Biochemist: A phenylalanine sits right after a glutamate in one loop of our target, a DUF3471 domain-containing protein from Hymenobacter.

The target sequence is: MSYRYVGILLFLLMACFSAKAQTRKPKTVAPNTLFQGIWAVGPNENAEFEVRGSRLTYVEFPDTPVRYRITPTTLTIFNEDGPSVCRIRKLTKDSLVYVTSGGFTVRLYKRR

The starting 80-residue minibinder is: DRELREEFSEILQEEAERFPGSPELFERYARAEMLKILRRLREEARRSGDARGRRAFNYVADFLIEIRMYRHELERERAA

Structure prediction before any mutation:
Amino acid sequence: MSYRYVGILLFLLMACFSAKAQTRKPKTVAPNTLFQGIWAVGPNENAEFEVRGSRLTYVEFPDTPVRYRITPTTLTIFNEDGPSVCRIRKLTKDSLVYVTSGGFTVRLYKRR
Amino acid sequence: DRELREEFSEILQEEAERFPGSPELFERYARAEMLKILRRLREEARRSGDARGRRAFNYVADFLIEIRMYRHELERERAA
């Protein structure tokens, strides 16, 4: 490999770094979009809750939908008494892992 | 809130210790205990205005998920 090509490669790497060294923001897919759907303990298990729009409805309590707020790191479920704040460990289109305020780790999968 | 959470966690542990070889019995009895407590708290809230009964509803929903997840852990251990 000639030294001419090494210089070109280094220049291109420098240009990539110099052209836009702006801070890269986290992934732009909105957490609310990822959170939509029906979540269950396993892909072939009955649902635990459904998220539709601004509402979260537990299957065990179908007449009592609750509101929620979600960020890349936090899921807040607004019960009657006040917020239940959970820490998100993973949120993709198919997987959700969060830690409840009591320290229990919940692992859910979006139903197919 | 924290007191209800700790009480529910103790029930989870007690039922798991009682049914170590049967994930199905664990889930059945743990759910039954949670729902009895919820019903009692809600009836007390209706009669006396105890706000805990109205609040326990959503905490029990989360805890039913925890029970299902723990049953799955027991099933995986049995299958291994």
């Amino acid at each position: 490999m000639s030294y001419r090509y090494v210089g070109i490669l280094l220049f291109l790497l420098m240009a990539c770094f110099s052209a836009k060294a702006q801070t890269r923001k986290p992934k732009t897919v909105a957490p609310n979009t990822l959170f939509q759907g029906i979540w269950a303990v396993g892909p072939n298990e009955n649902a635990e809750f459904e998220v539709r729009g601004s509402r979260l409805t537990y299957v065990e309590f179908p007449d009592t939908p609750v509101r929620y707020r979600i960020t890349p790191t936090t899921l807040t479920i607004f019960n009657e008494d006040g917020p239940s704040v959970c820490r998100i460990r993973k949120l993709t289109k198919d997987s959700l892992v969060y830690v409840t305020s009591g320290g229990f780790t919940v692992r859910l999968y979006k139903r197919r | 809130d924290r007191e209800l959470r700790e009480e529910f966690s103790e029930i989870l542990q007690e039922e798991a210790e009682r049914f170590p070889g049967s994930p199905e019995l664990f889930e059945r009895y743990a759910r039954a205990e949670m729902l009895k407590i919820l019903r009692r708290l809600r009836e007390e809230a209706r009669r006396s205005g105890d706000a805990r009964g109205r609040r326990a509803f959503n905490y029990v929903a989360d805890f039913l998920i925890e029970i299902r997840m723990y049953r799955h852990e027991l099933e995986r251990e049995r299958a291994a």

How much can we know about this pair?

Structural biologist: Every structure and outcome here comes from a computer model, plausible but unchecked by experiment. The starting binder is the first working design, and the model cannot place it reliably on the target.

Biochemist: What happens with the binder mutations D1N/I65V?

Structural biologist: The mutant scores below the working design. It removes a charge at the N-terminus and shortens a hydrophobic side chain in helix 3, and its placement stays uncertain.

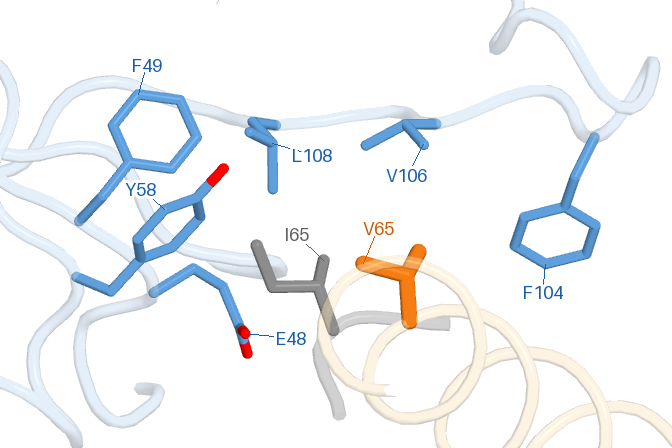
I65V near target E48, F49 and V106, with the old side chain gray, the new one orange and target residues blue. Only one of the repeated predictions is pictured each time, with dashes for its possible hydrogen bonds; some don't hold up in repeat predictions, and the text doesn't count them.

Biochemist: And R5H/R68L?

Structural biologist: Predicted binding is weaker. Helices 1 and 3 each lose an arginine, but without a dependable pose I cannot name any lost partner.

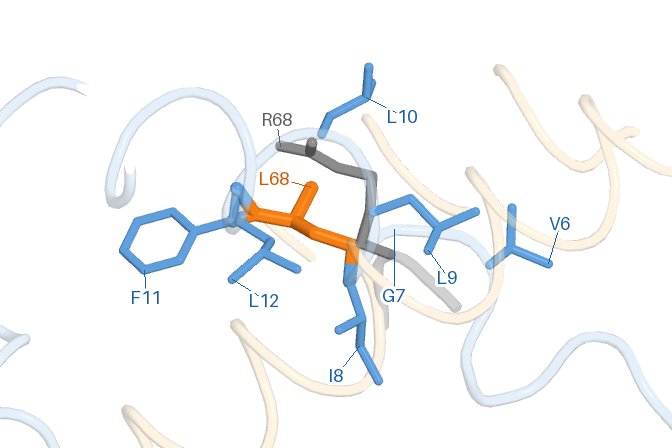
R68L near target I8, L9 and L10, with the old binder overlaid on the new pose.

Biochemist: What about R31Q/R68I?

Structural biologist: That pair is predicted to weaken binding. A neutral amide in helix 2 and a branched hydrocarbon in helix 3 replace positive charges, and docking remains unresolved.

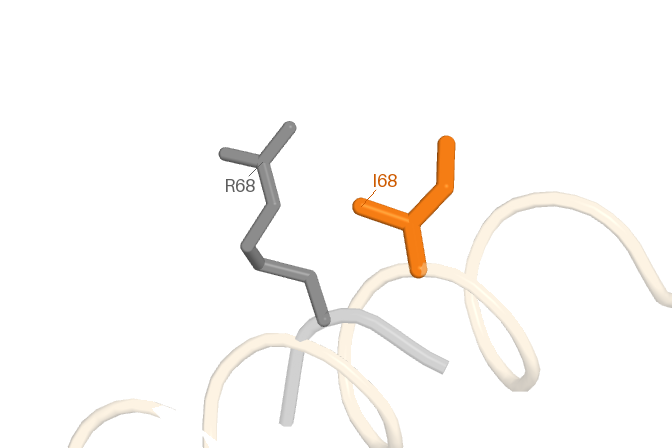
R68I, with the old binder overlaid on the new pose and no target residue close enough to draw.

Biochemist: How does R5Y/A61W fare?

Structural biologist: It scores below the working design. Aromatic rings in helices 1 and 3 offer more surface for packing, yet no trustworthy interface forms.

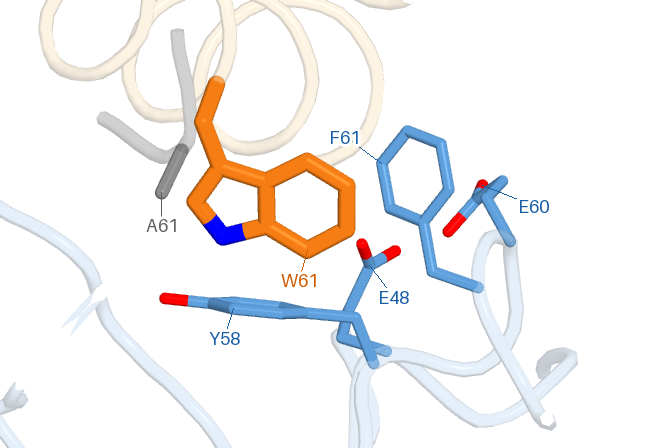
A61W near target Y58, E60 and F61, with the old binder overlaid on the new pose.

Biochemist: And N58M/M69I, both in helix 3?

Structural biologist: Predicted binding weakens. Position 58 gives up a hydrogen-bonding amide, and 69 trades a flexible chain for a stiffer one. The model offers no reliable contacts to explain the result.

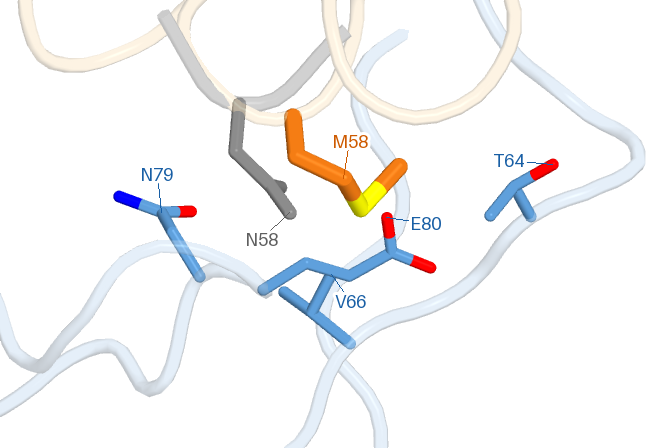
N58M near target N79 and E80, with the old binder overlaid on the new pose.

Biochemist: Suppose R5H is paired with R68Y?

Structural biologist: The mutant scores below the working design. Both arginines become rings that can still hydrogen-bond, but the binder finds no definite seat.

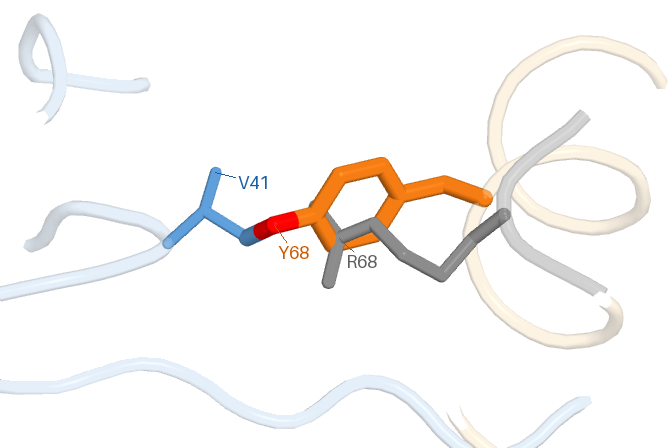
R68Y near target V41, with the old binder overlaid on the new pose.

Biochemist: What does R55G/I65V do?

Structural biologist: It is predicted to weaken binding. Glycine tends to loosen a helix, which might matter in helix 3, though the pose is too uncertain to tell.

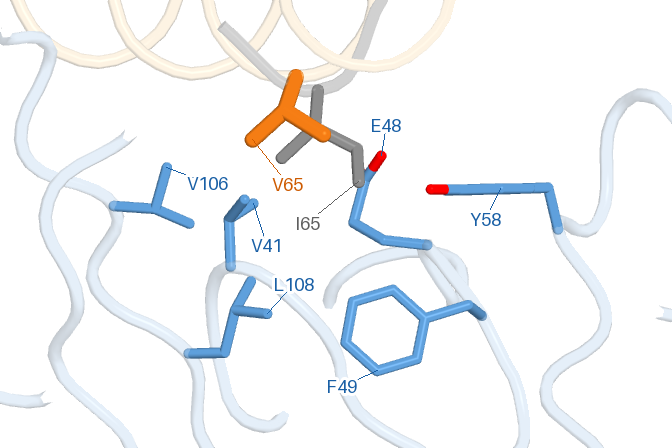
I65V near target F49, Y58 and V106.

Biochemist: And F57L/R68Y?

Structural biologist: Modelled binding is weaker. Helix 3 loses an aromatic ring at one position and gains one in place of a charge at another, without settling on the target.

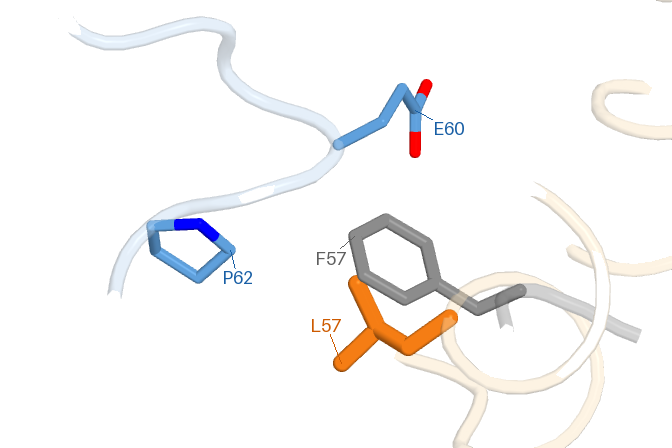
F57L near target E60 and P62, with the old binder overlaid on the new pose.

Biochemist: How about N58Q/I65W?

Structural biologist: This scores below the working design. Both helix 3 side chains grow, the second considerably, but I cannot infer a clash from such a doubtful placement.

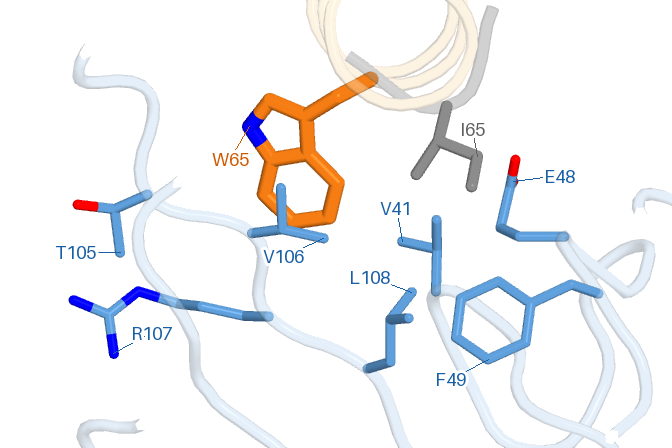
I65W near target E48, F49 and V106.

Biochemist: What comes of R55Y/I65K?

Structural biologist: Weaker predicted binding. The mutations effectively move a positive charge along helix 3 onto a formerly hydrophobic position, and the interface remains undefined.

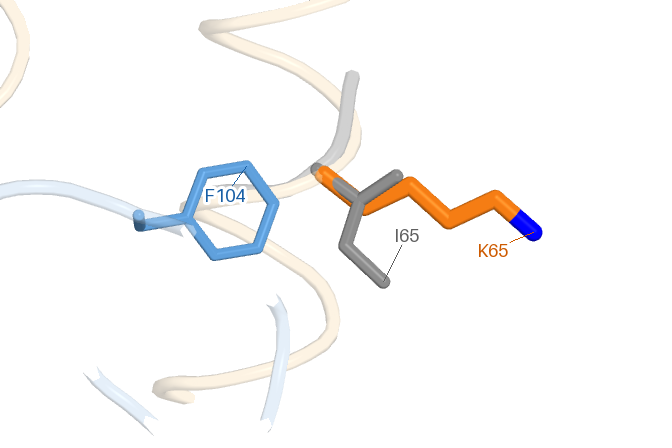
I65K near target F104, with the old binder overlaid on the new pose.

Biochemist: And D62Y/L64I?

Structural biologist: The pair scores below the working design. In helix 3, an acid becomes aromatic and a leucine's branch shifts toward the backbone. No credible pose emerges, so the starting sequence stays.

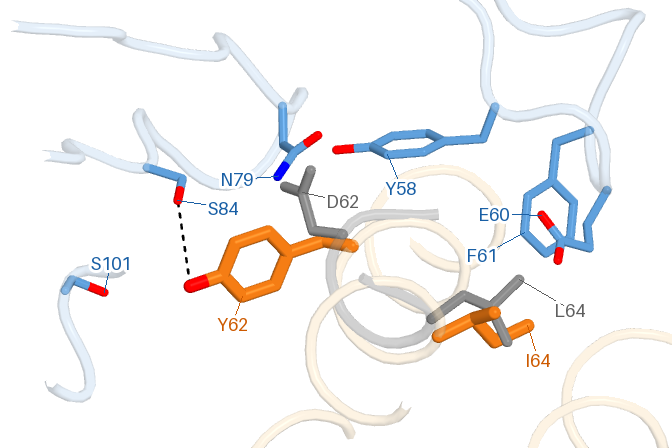
D62Y/L64I near target Y58, E60, F61 and S84, with the old binder overlaid on the new pose.

Biochemist: What about R2V/D62E?

Structural biologist: It is predicted to strengthen binding, and becomes the working design. Where there was no dependable pose, binder E62 in helix 3 now rests against target T100. Glutamate keeps aspartate's charge, reaches farther and suits a helix better, any of which may help. Binder V2, in helix 1, makes no lasting contact with the target, but the mutations arrive together, so I cannot credit either alone.

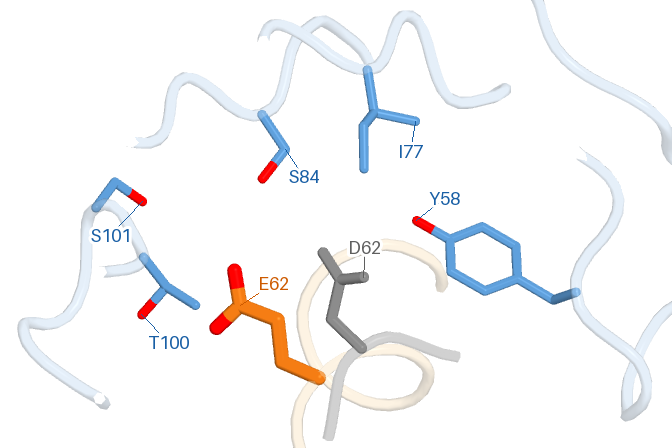
D62E near target Y58, S84 and T100.

Biochemist: On that background, what does F57I/I65E do?

Structural biologist: Predicted binding is far weaker, and the defined pose is lost. In the working design, helix 3 sets F57 against target Y58, F61, N79 and D81, with a hydrogen bond from its backbone to D81. Binder I65 lies against target E48, F49 and V106. Isoleucine lacks the broad ring that covers the first patch, while glutamate would bring a negative charge to a largely hydrophobic patch beside an acid. Either could account for the loss, and neither is kept.

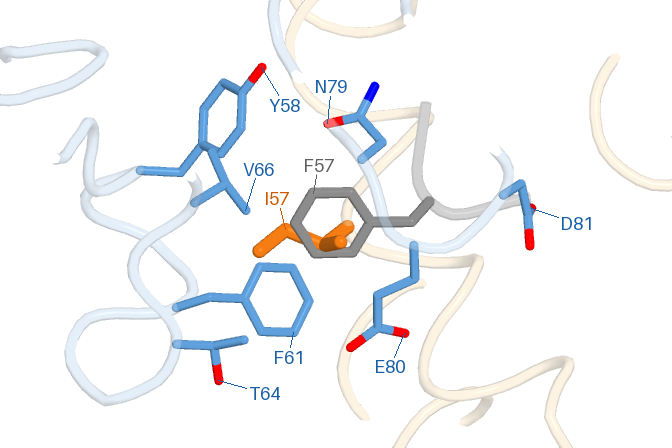
F57I near target Y58, F61, N79 and D81.

Biochemist: And L38I/A61V?

Structural biologist: That mutant scores far above the working design and replaces it. Binder A61 in helix 3 touches only target Y58, whereas valine reaches both Y58 and F61. In helix 2, L38 leans on target F61, but isoleucine makes no persistent contact. Valine plausibly fills the space by the two rings better, though its effect is not isolated.

The interface also shifts. Binder R5 meets target G103, R55 hydrogen-bonds to the backbone of target P83, and the backbone of N58 bonds to target D81. Meanwhile, binder L64 leaves target F61 and R68 leaves target V41.

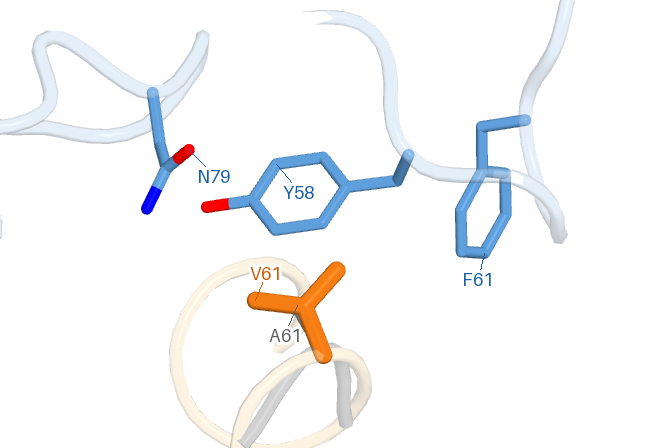
A61V near target Y58, F61 and N79.

Biochemist: How does D1K/A56D fare?

Structural biologist: It is predicted to weaken binding greatly, so it is dropped. Binder D1 only grazes target S101 and G102, and lysine holds no regular contact. In helix 3, the backbone of A56 hydrogen-bonds to target D81, whereas aspartate merely brushes that residue. Repulsion between the two acids is a likely cause, though D1K may contribute.

Binder R5 and R55 lose their new contacts, and V60 comes off target F61. Helix 2 gains some, with L35 on target E60, I38 on target F61 and R42 in a salt bridge with target E80, but these apparently do not compensate.

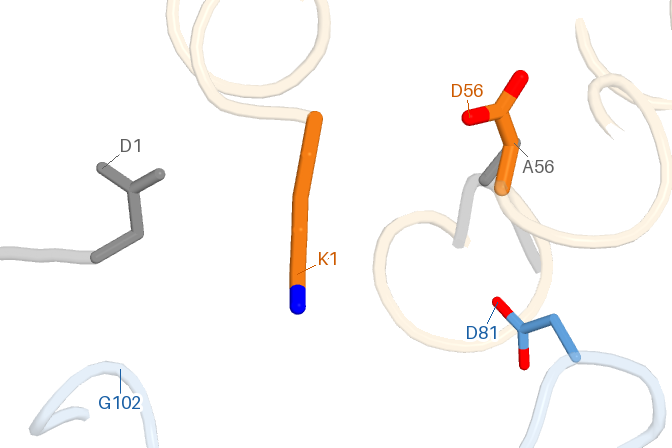
D1K/A56D near target D81 and G102.

Biochemist: And R39E/H72Y?

Structural biologist: Predicted binding is essentially unchanged, so the working design stands. Position 39 in helix 2 has no stable target contact with either charge. In helix 3, H72 lies against target V41 and E45 and hydrogen-bonds to E45. Tyrosine keeps that packing and adds target G42, but loses the hydrogen bond, perhaps an even trade.

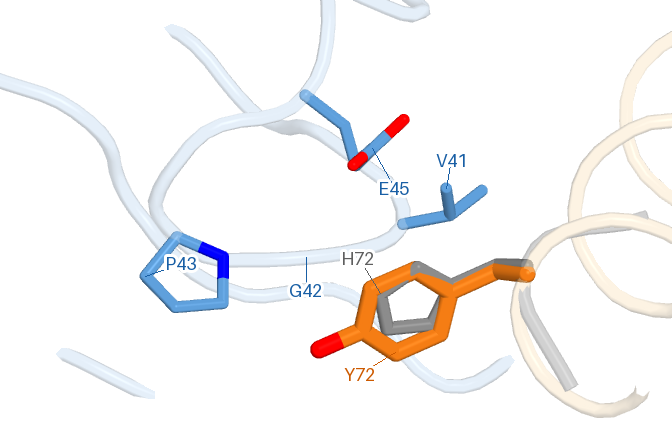
H72Y near target V41, G42 and E45.

Biochemist: Which design comes out best overall?

Structural biologist: The one carrying R2V/L38I/A61V/D62E. It scores far above the start, and the model is confident of its interface.

Its sequence is: DVELREEFSEILQEEAERFPGSPELFERYARAEMLKIIRRLREEARRSGDARGRRAFNYVVEFLIEIRMYRHELERERAA

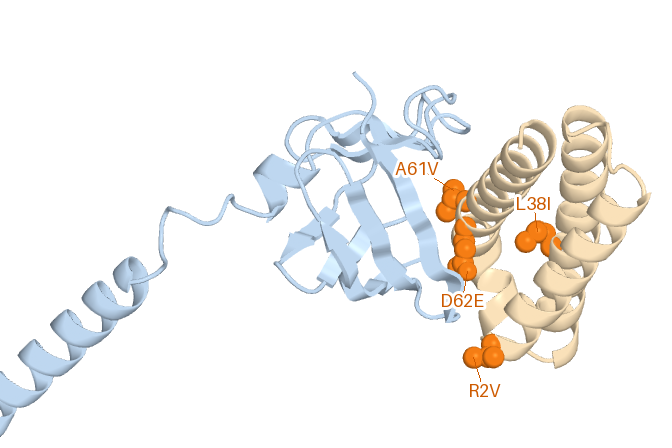
The whole final complex, with the target pale blue, the binder pale orange and side chains that differ from the start as orange spheres.

Biochemist: So what does this target want from a binder?

Structural biologist: The predictions favor one helix, here helix 3, laid across the target's strands and neighboring loops. Its hydrophobic center has an aromatic ring at 57 and a compact side chain such as valine at 61, both against target Y58 and F61, with binder V60 also on F61. Farther along, isoleucine at 65 covers target E48 and F49, and methionine at 69 reaches target V41, F104, V106 and R107.

Polar groups surround that center. Binder R31 and R68 form salt bridges with target E60, and R68 also with E48. Binder N58 hydrogen-bonds to target N79 and D81, and the backbone at 56 to 58 engages D81. Glutamate at 62 rests on target T100 and F104, while 72 appears to accept either histidine or tyrosine.

The predictions argue against an acid at 56, facing target D81, and against losing the ring at 57 while charging 65. Since all mutations come in pairs, these preferences for individual positions remain inferences.